# Recognition of a putative endonuclease by a minibinder

The target is a putative endonuclease from Ignavibacteria, possibly one domain of the full protein.

Target sequence: MKEYYVYILQSMNNDKTYVGQTENLERRLKEHNSGKTSYTAKYVPWKIVYFEKYSTREESLKREKYLKSSAGRRFIKVLLNTNCPGSSVDRAAVS

Starting minibinder: GPPKEAYFEFKGVRVFIKRDPKRPNRVLNFGFRERPDPDVDMDEVNRVLIEAARMVLRGASAEKIAERLSKTLGRPVEELVEIFKKLQ

Predicted starting complex, target first:
């Protein structure tokens, strides 16, 4: 069964984010981190912070378009805010 | 209900998998913004994250995920089962 992914990356060196679509998440992320794409090469290394799986390419492309819109930017801000711990307790436990 | 969360450390990087039970096709995955040790291979960290999250999205049991990742993470299966059960 073919799997299609919509993903969000965040730069480890700054707060830049990138939205993309791919059929091969591992290969695409490796491409971004290898510096082969001009925009994302500026902000390597990237970490994956979110992805969604879809059964059809059409669905994944529609979702990618949404996430690149102004409404999508607001969704991403909310997503990253709620997933960025506001408390230091959990982070202290990680180290 | 609220999103389900699991986390573990791999090569000095705190990894989260967060899943919304209302949207089973979605997986949330975070690292912290802190810089890991410069020697850490982030391609390897990302690969492990993607593998774990993809198994979650495909409906793999916590036991199956733990068995698959035990050697890679260098942790006992039973410890990992408790971690990945949090996503069920």
């Amino acid at each position: 069964m073919k799997e299609y992914y919509v993903y969000i990356l965040q730069s480890m060196n700054n707060d830049k984010t990138y939205v993309g679509q791919t059929e091969n998440l591992e290969r695409r992320l490796k491409e971004h981190n290898s510096g082969k794409t001009s925009y994302t090469a500026k902000y390597v290394p990237w970490k994956i912070v979110y992805f969604e799986k879809y059964s059809t390419r059409e669905e994944s492309l529609k979702r990618e378009k949404y996430l690149k819109s102004s409404a999508g930017r607001r969704f991403i801000k909310v997503l990253l805010n709620t997933n960025c711990p506001g408390s230091s307790v959990d982070r202290a436990a990680v180290s | 209900g609220p999103p389900k969360e699991a986390y573990f450390e791999f090569k000095g990087v705190r990894v989260f998998i967060k899943r919304d039970p209302k949207r089973p096709n979605r997986v949330l995955n975070f690292g912290f913004r802190e810089r890991p040790d410069p020697d850490v291979d982030m391609d390897e960290v990302n690969r492990v994250l993607i593998e774990a999250a993809r198994m979650v999205l495909r409906g793999a049991s916590a036991e199956k995920i733990a068995e698959r990742l035990s050697k890679t993470l260098g942790r006992p299966v039973e410890e990992l089962v408790e971690i990945f059960k949090k996503l069920q």

All structures and binding outcomes described here are computed predictions, and none has been measured.

## The binder's third strand and its surroundings

Round 1 brings two mutations to the starting binder, Lys18Arg in the second strand and Phe30Ser in the loop after the third. Lys18 only grazes the target's Thr82 and Asn83, while Phe30 rests against its Val49. The pair outperforms the starting design in silico and is carried forward.

Arg18 hydrogen-bonds to the target's Asn83, and Ser30 makes only light contact. Nearby, the binder's Arg26 and Asn29 settle against the target's Tyr50 and Phe51, and its Asn46 gains a hydrogen bond to the target's Ile48 backbone. Removing a bulky ring may let the binder sit closer, but neither mutation can be credited alone.

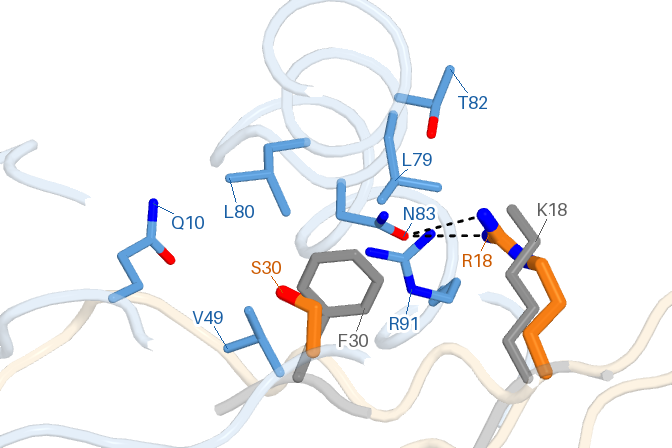
Lys18Arg and Phe30Ser near the target's Val49 and Asn83, with old side chains in gray, new ones in orange and target residues in blue. Here and below, any dashes link polar atoms that lie close in one sampled model; only those that persist from model to model count as bonds in the text.

Round 2 makes Asn29Ile in the third strand. The asparagine pairs backbone to backbone with the target's Val49 and touches both Val49 and Phe51. The mutation is predicted to boost binding, and it joins the best design so far.

Ile29 keeps the backbone pairing and extends its contacts to the target's Ile48. A compact, branched hydrocarbon probably suits this nonpolar patch better than an amide does, and isoleucine also favors strand geometry.

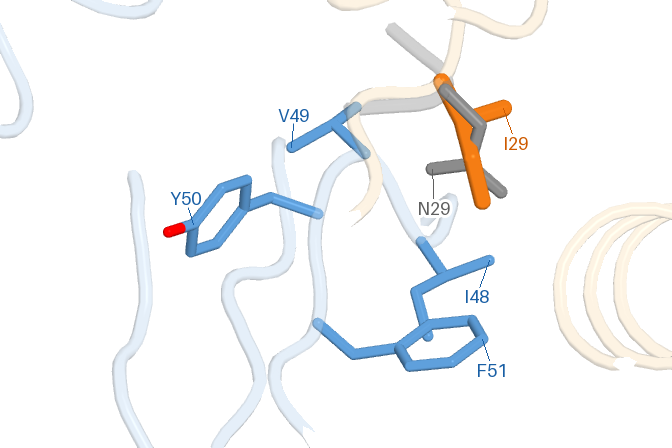
Asn29Ile beside the target's Ile48, Val49 and Phe51.

## The first helix and the loop leading to it

Round 3 combines Arg18Leu with Ile50Arg. Arg18 by now has no lasting contact with the target, whereas Ile50, in the binder's first helix, nestles among the target's Leu25, Glu26 and Ile48. By the model, the variant is far less likely to bind, and it is set aside.

No reliable bound arrangement emerges. Forcing a long, charged side chain between Leu25 and Ile48 is a plausible cause, even with Glu26 close by, although Leu18 may contribute.

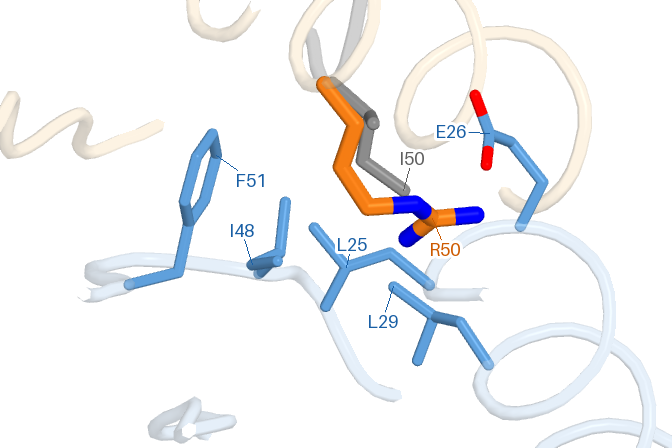
Ile50Arg, laid onto the earlier pose, with the target's Leu25, Glu26 and Ile48.

Round 4 alters the loop with Phe32Met and Glu34Ala. Phe32 lies against the target's Pro85 and Gly86, and Glu34 brushes its Met12. Predicted binding is essentially unchanged, so the best design so far stands.

Neither new residue holds a steady contact. The binder's Ser30 also loses a backbone hydrogen bond to the target's Lys47, and its Arg33 leaves the target's Gln10. These loop contacts appear to contribute little.

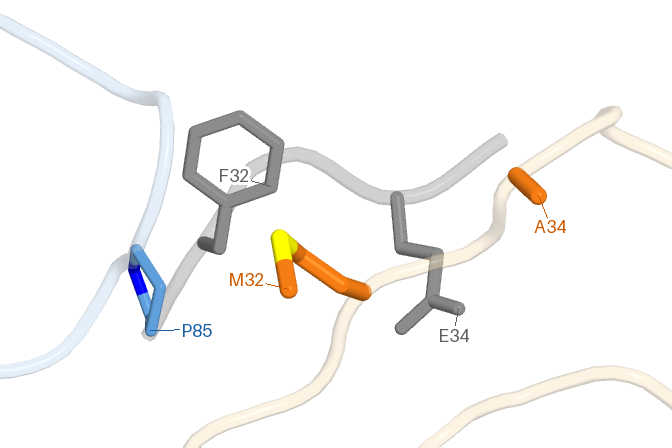
Phe32Met and Glu34Ala, with the old binder laid onto the new pose and the target's Pro85 shown.

Round 5 pairs Phe16Trp in the second strand with Asn46Ser in the first helix. Phe16 has no persistent target contact. Asn46 touches the target's Leu29 and hydrogen-bonds to the backbone of its Trp46 and Ile48. The combination is computed to be strongly unfavorable and is dropped.

The model cannot place this variant with confidence. Serine may be too short to reach the backbone groups that asparagine bridges, but this round cannot separate that effect from the added bulk of tryptophan.

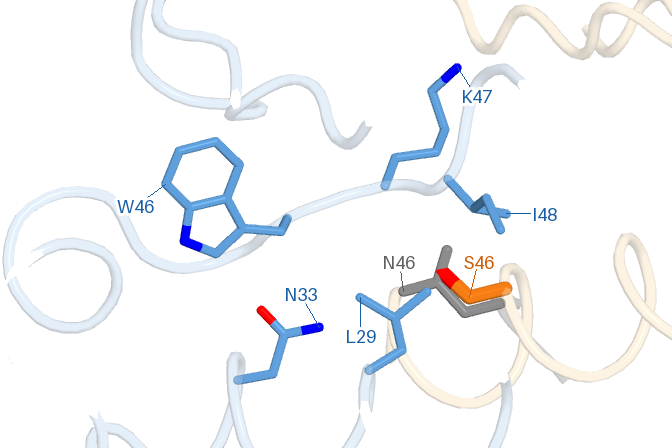
Asn46Ser, laid onto the earlier pose, near the target's Leu29, Trp46 and Ile48.

## The nonpolar surface around the target's Ile48

Round 6 introduces Ile29His and Phe32Leu. Ile29 covers the target's Ile48, Val49 and Phe51, and Phe32 meets its Pro85 and Gly86. The variant underperforms by a wide margin in silico and is not kept.

His29 retains those neighbors and the strand pairing, even adding a hydrogen bond to the Ile48 backbone, while Leu32 only skims the target. However, the binder's Val27 loses its side-chain contact with Phe51. Since position 32 tolerated a change in round 4, the flat, polar histidine ring is the likelier cause.

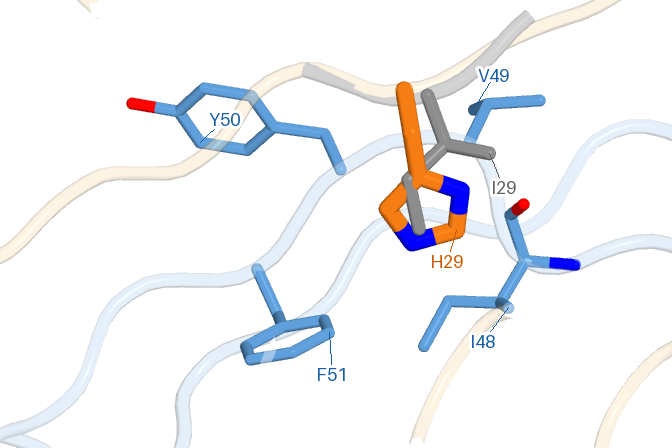
Ile29His with the target's Ile48, Val49 and Phe51.

Round 7 places Ile50Tyr and Arg54Tyr on successive turns of the helix. Ile50 sits among the target's Leu25, Glu26 and Ile48, while Arg54 hydrogen-bonds to its Tyr5 and forms a salt bridge with Glu26. The mutations are predicted to diminish binding sharply, and both are discarded.

The complex has no dependable predicted geometry. Two large rings may crowd the helix away from the target. Together with round 3, this suggests limited room at position 50, though neither round changes it alone.

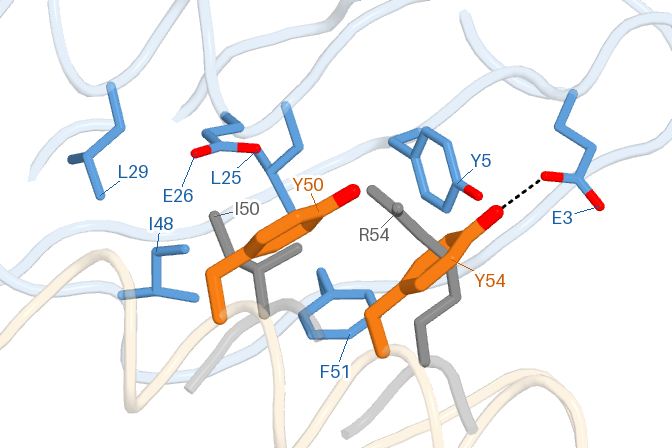
Ile50Tyr and Arg54Tyr facing the target's Tyr5, Leu25, Glu26 and Ile48.

## The surface around the target's Glu52

Round 8 tests Arg26Glu in the third strand. Arg26 lies along the target's Tyr50 and Glu52 and forms a salt bridge with the latter, although the target's like-charged Arg63 is close. The mutation is computed to be highly unfavorable, and the arginine stays.

No trustworthy pose is found. Reversing the charge probably turns attraction to Glu52 into repulsion, which any pull toward Arg63 fails to offset.

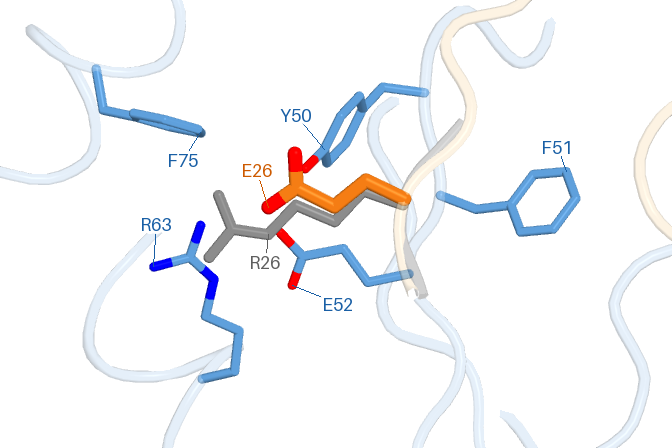
Arg26Glu near the target's Tyr50, Glu52 and Arg63.

Round 9 couples Arg26Leu with Leu49Asp. Arg26 supplies the salt bridge to the target's Glu52, and Leu49, in the helix, leans on its Lys47 and Ile48. This design is less likely to bind, by the model, and is not adopted.

Leu26 still touches Tyr50 and Glu52 but cannot pair with a charge. Asp49 trades nonpolar contact for a salt bridge to Lys47, and the binder's Asp43 and Val45 pick up contacts with the target's Lys30 and Lys47. These gains seem insufficient to cover the losses.

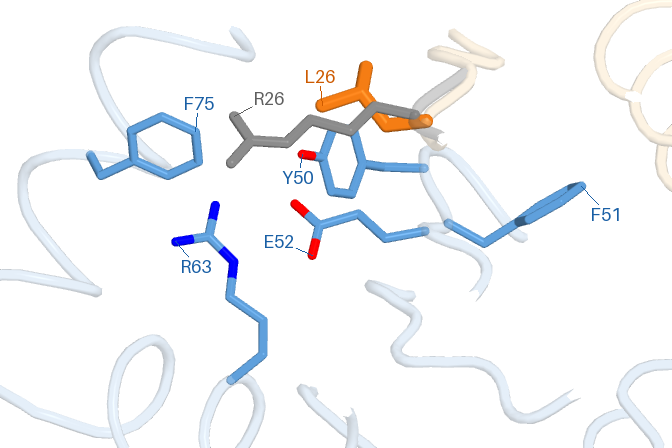
Arg26Leu beside the target's Tyr50, Glu52 and Arg63.

Round 10 applies Arg26Leu alone, replacing the same partner of the target's Tyr50 and Glu52. In silico it greatly underperforms the best design so far, which remains in place.

Leucine again preserves the packing without the salt bridge, and the binder's Arg23 now approaches the target's Arg63, a potentially repulsive pairing. Nonpolar contact alone appears inadequate here. The milder decline in round 9 suggests that Asp49 partly compensates in that background.

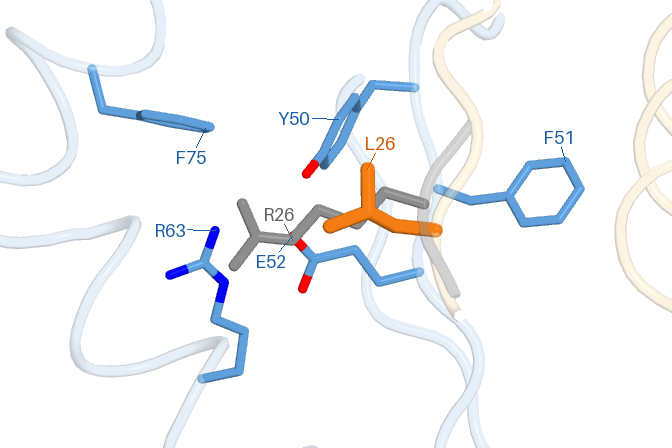
Arg26Leu as a single mutation, with the target's Tyr50, Glu52 and Arg63.

## Contacts along the target's backbone

Round 11 makes Asn46Ser by itself, removing the amide that touches the target's Leu29 and bonds to the backbone of its Trp46 and Ile48. Binding is predicted to diminish severely, so Asn46 is retained.

As in round 5, the binder finds no convincing placement, and this time the serine alone is responsible. An amide can donate and accept hydrogen bonds at a reach that a short hydroxyl side chain probably cannot match.

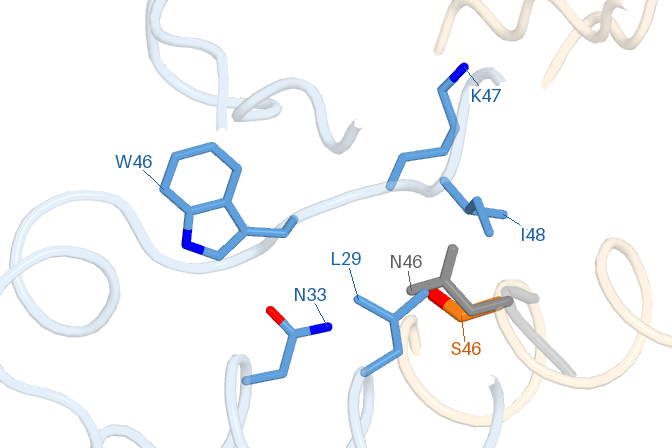
Asn46Ser alone, laid onto the earlier pose, with the target's Leu29, Trp46 and Ile48.

Round 12 introduces Val27Pro in the third strand. Val27 pairs with the backbone of the target's Phe51 and also contacts that residue through its side chain. The model makes binding much less likely, and the mutation is rejected.

The prediction yields no well-defined complex. Proline lacks a backbone NH and constrains the chain, so it probably disrupts the pairing between binder and target strands.

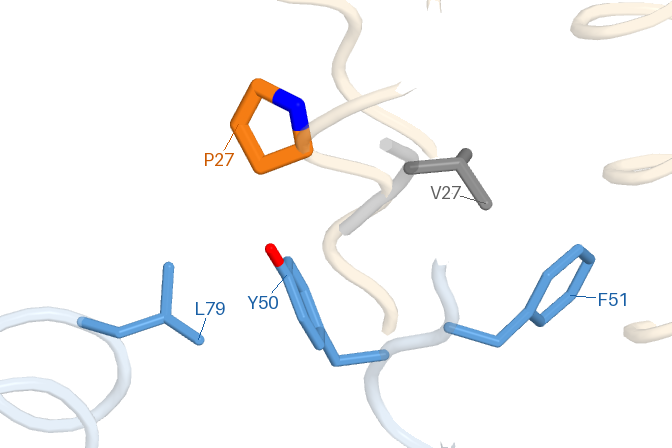
Val27Pro, laid onto the earlier pose, next to the target's Tyr50 and Phe51.

## Side chains of the paired strand

Round 13 tries Arg26Lys, exchanging the residue that contacts the target's Tyr50 and Glu52 for another base. The exchange is computed to be very unfavorable and is not carried forward.

Lys26 keeps the packing, the salt bridge and the proximity to the target's Arg63, while the binder's Ser30 loses its bond to the target's Lys47. That bond also vanished harmlessly in round 4, so the contacts do not explain the decline. Arginine's broad, flat guanidinium group may fit in a way that charge alone cannot reproduce.

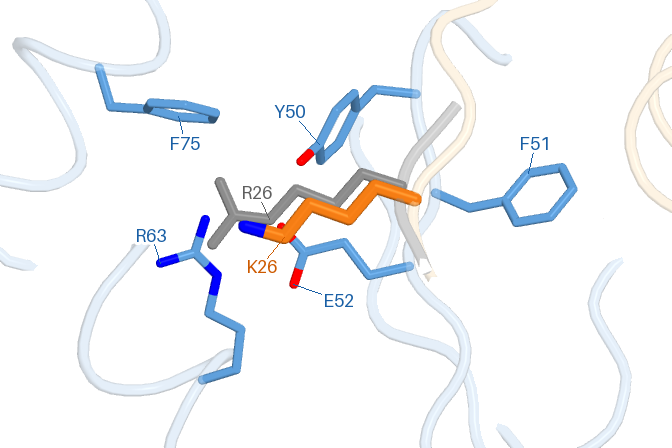
Arg26Lys with the target's Tyr50, Glu52 and Arg63.

Round 14 combines Val27Thr with Gly31Ser in the loop. Val27 engages the target's Phe51 through both backbone and side chain, and Gly31 lies loosely near its Gln10, Lys47 and Val49. The pair underperforms in silico and is left behind.

Thr27 preserves the backbone pairing but gives up the packing against Phe51. Ser31 hydrogen-bonds to Lys47, while the binder's Ser30 and Leu49 lose their contacts with that lysine. A hydroxyl may suit the aromatic neighbor less well than a methyl, though the loop mutation could share the cost.

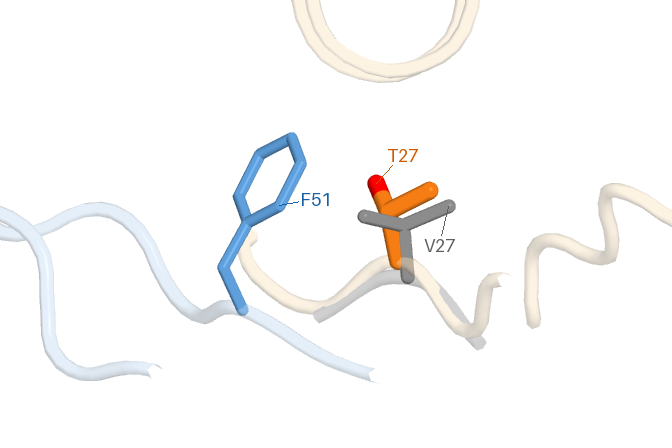
Val27Thr beside the target's Phe51.

Round 15 joins Ile29Phe to Asp43Glu. Ile29 fills the space by the target's Ile48, Val49 and Phe51, and Asp43, in the helix, has only glancing contact with its Lys30 and Asn33. A steep drop in binding is predicted, and neither mutation is kept.

Phe29 maintains the same partners and Glu43 reaches Lys30, but the binder's Val27 loses its packing against Phe51, as it did with His29. A ring at position 29 may displace neighboring contacts, although Glu43 is not tested separately.

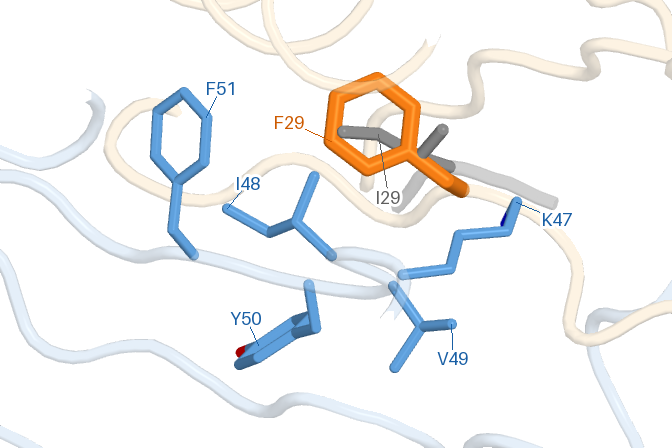
Ile29Phe among the target's Ile48, Val49 and Phe51.

Round 16 makes Ile29Asp alone, at the same site beside the target's Ile48, Val49 and Phe51. The mutation is computed to be deeply unfavorable, so isoleucine remains.

The binder shifts its pose. Asp29 abandons the patch and its backbone pairing and touches the target's Asn83 instead, while the binder's Arg26 and Leu28 lose contact with the target's Tyr50. Burying a carboxylate among nonpolar residues is probably too costly.

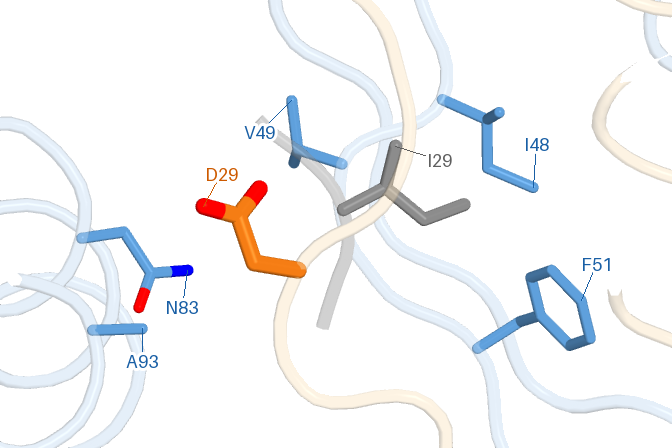
Ile29Asp with the target's Ile48, Val49, Phe51 and Asn83.

## The helix face near the target's Tyr5 and Glu26

Round 17 brings Arg47Lys and Arg54Met to the first helix. Arg47 hardly reaches the target's Glu26, whereas Arg54 forms a salt bridge with it and hydrogen-bonds to the target's Tyr5. The variant is more likely to bind, by the model, and becomes the best design so far.

Lys47 rests against Glu26, Met54 lies on the target's Tyr5 and Phe51, and the binder's Arg58 takes over the hydrogen bond to Tyr5. Flexible, nonpolar methionine may fit this aromatic surface well enough to outweigh the lost salt bridge, but the credit belongs to the pair.

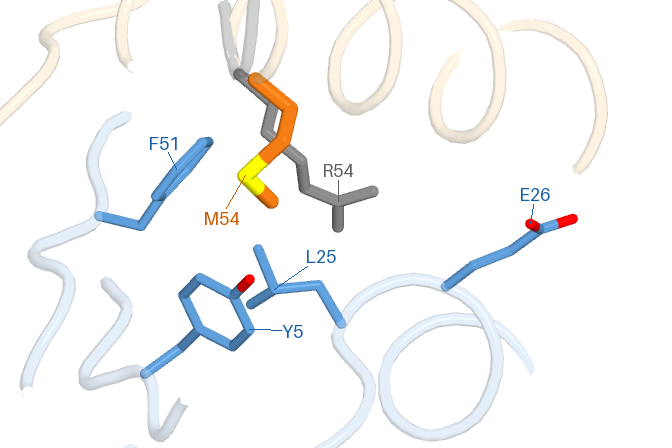
Arg54Met near the target's Tyr5, Glu26 and Phe51.

## The assembled interface

The best design overall comes from round 17 and carries Lys18Arg, Asn29Ile, Phe30Ser, Arg47Lys and Arg54Met. It far outperforms the starting design in silico, and its interface is predicted with confidence.

Final minibinder: GPPKEAYFEFKGVRVFIRRDPKRPNRVLISGFRERPDPDVDMDEVNKVLIEAAMMVLRGASAEKIAERLSKTLGRPVEELVEIFKKLQ

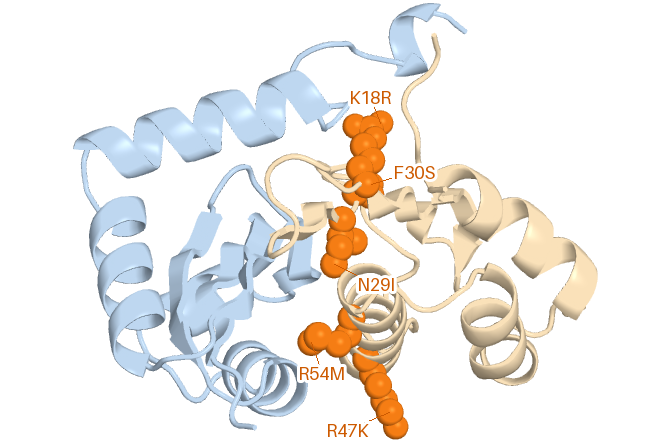
The whole final complex, with the target in pale blue, the binder in pale orange and side chains that differ from the start as orange spheres.

The predictions favor a binder that pairs its backbone with the target's Val49, Phe51 and Lys53 and lays a helix over the adjoining nonpolar surface. Along the binder's strand, they favor arginine specifically at position 26, facing Glu52, and compact, branched, nonpolar side chains at 27 and 29, against Phe51 and its neighbors.

On the helix, the preferred residues are asparagine at 46, to bond with the target's backbone, and isoleucine at 50, beside the target's Leu25 and Ile48. Methionine at 54 is favored together with lysine at 47, as is serine at 30 together with arginine at 18. Loop positions 32 and 34 appear more forgiving.

The predictions argue against replacing Arg26 even with lysine, putting proline at 27 or an acid at 29, and shortening Asn46 to serine. Rings at 29, a polar side chain at 27 and large or charged residues at 50 also look unfavorable, though that evidence comes from paired mutations.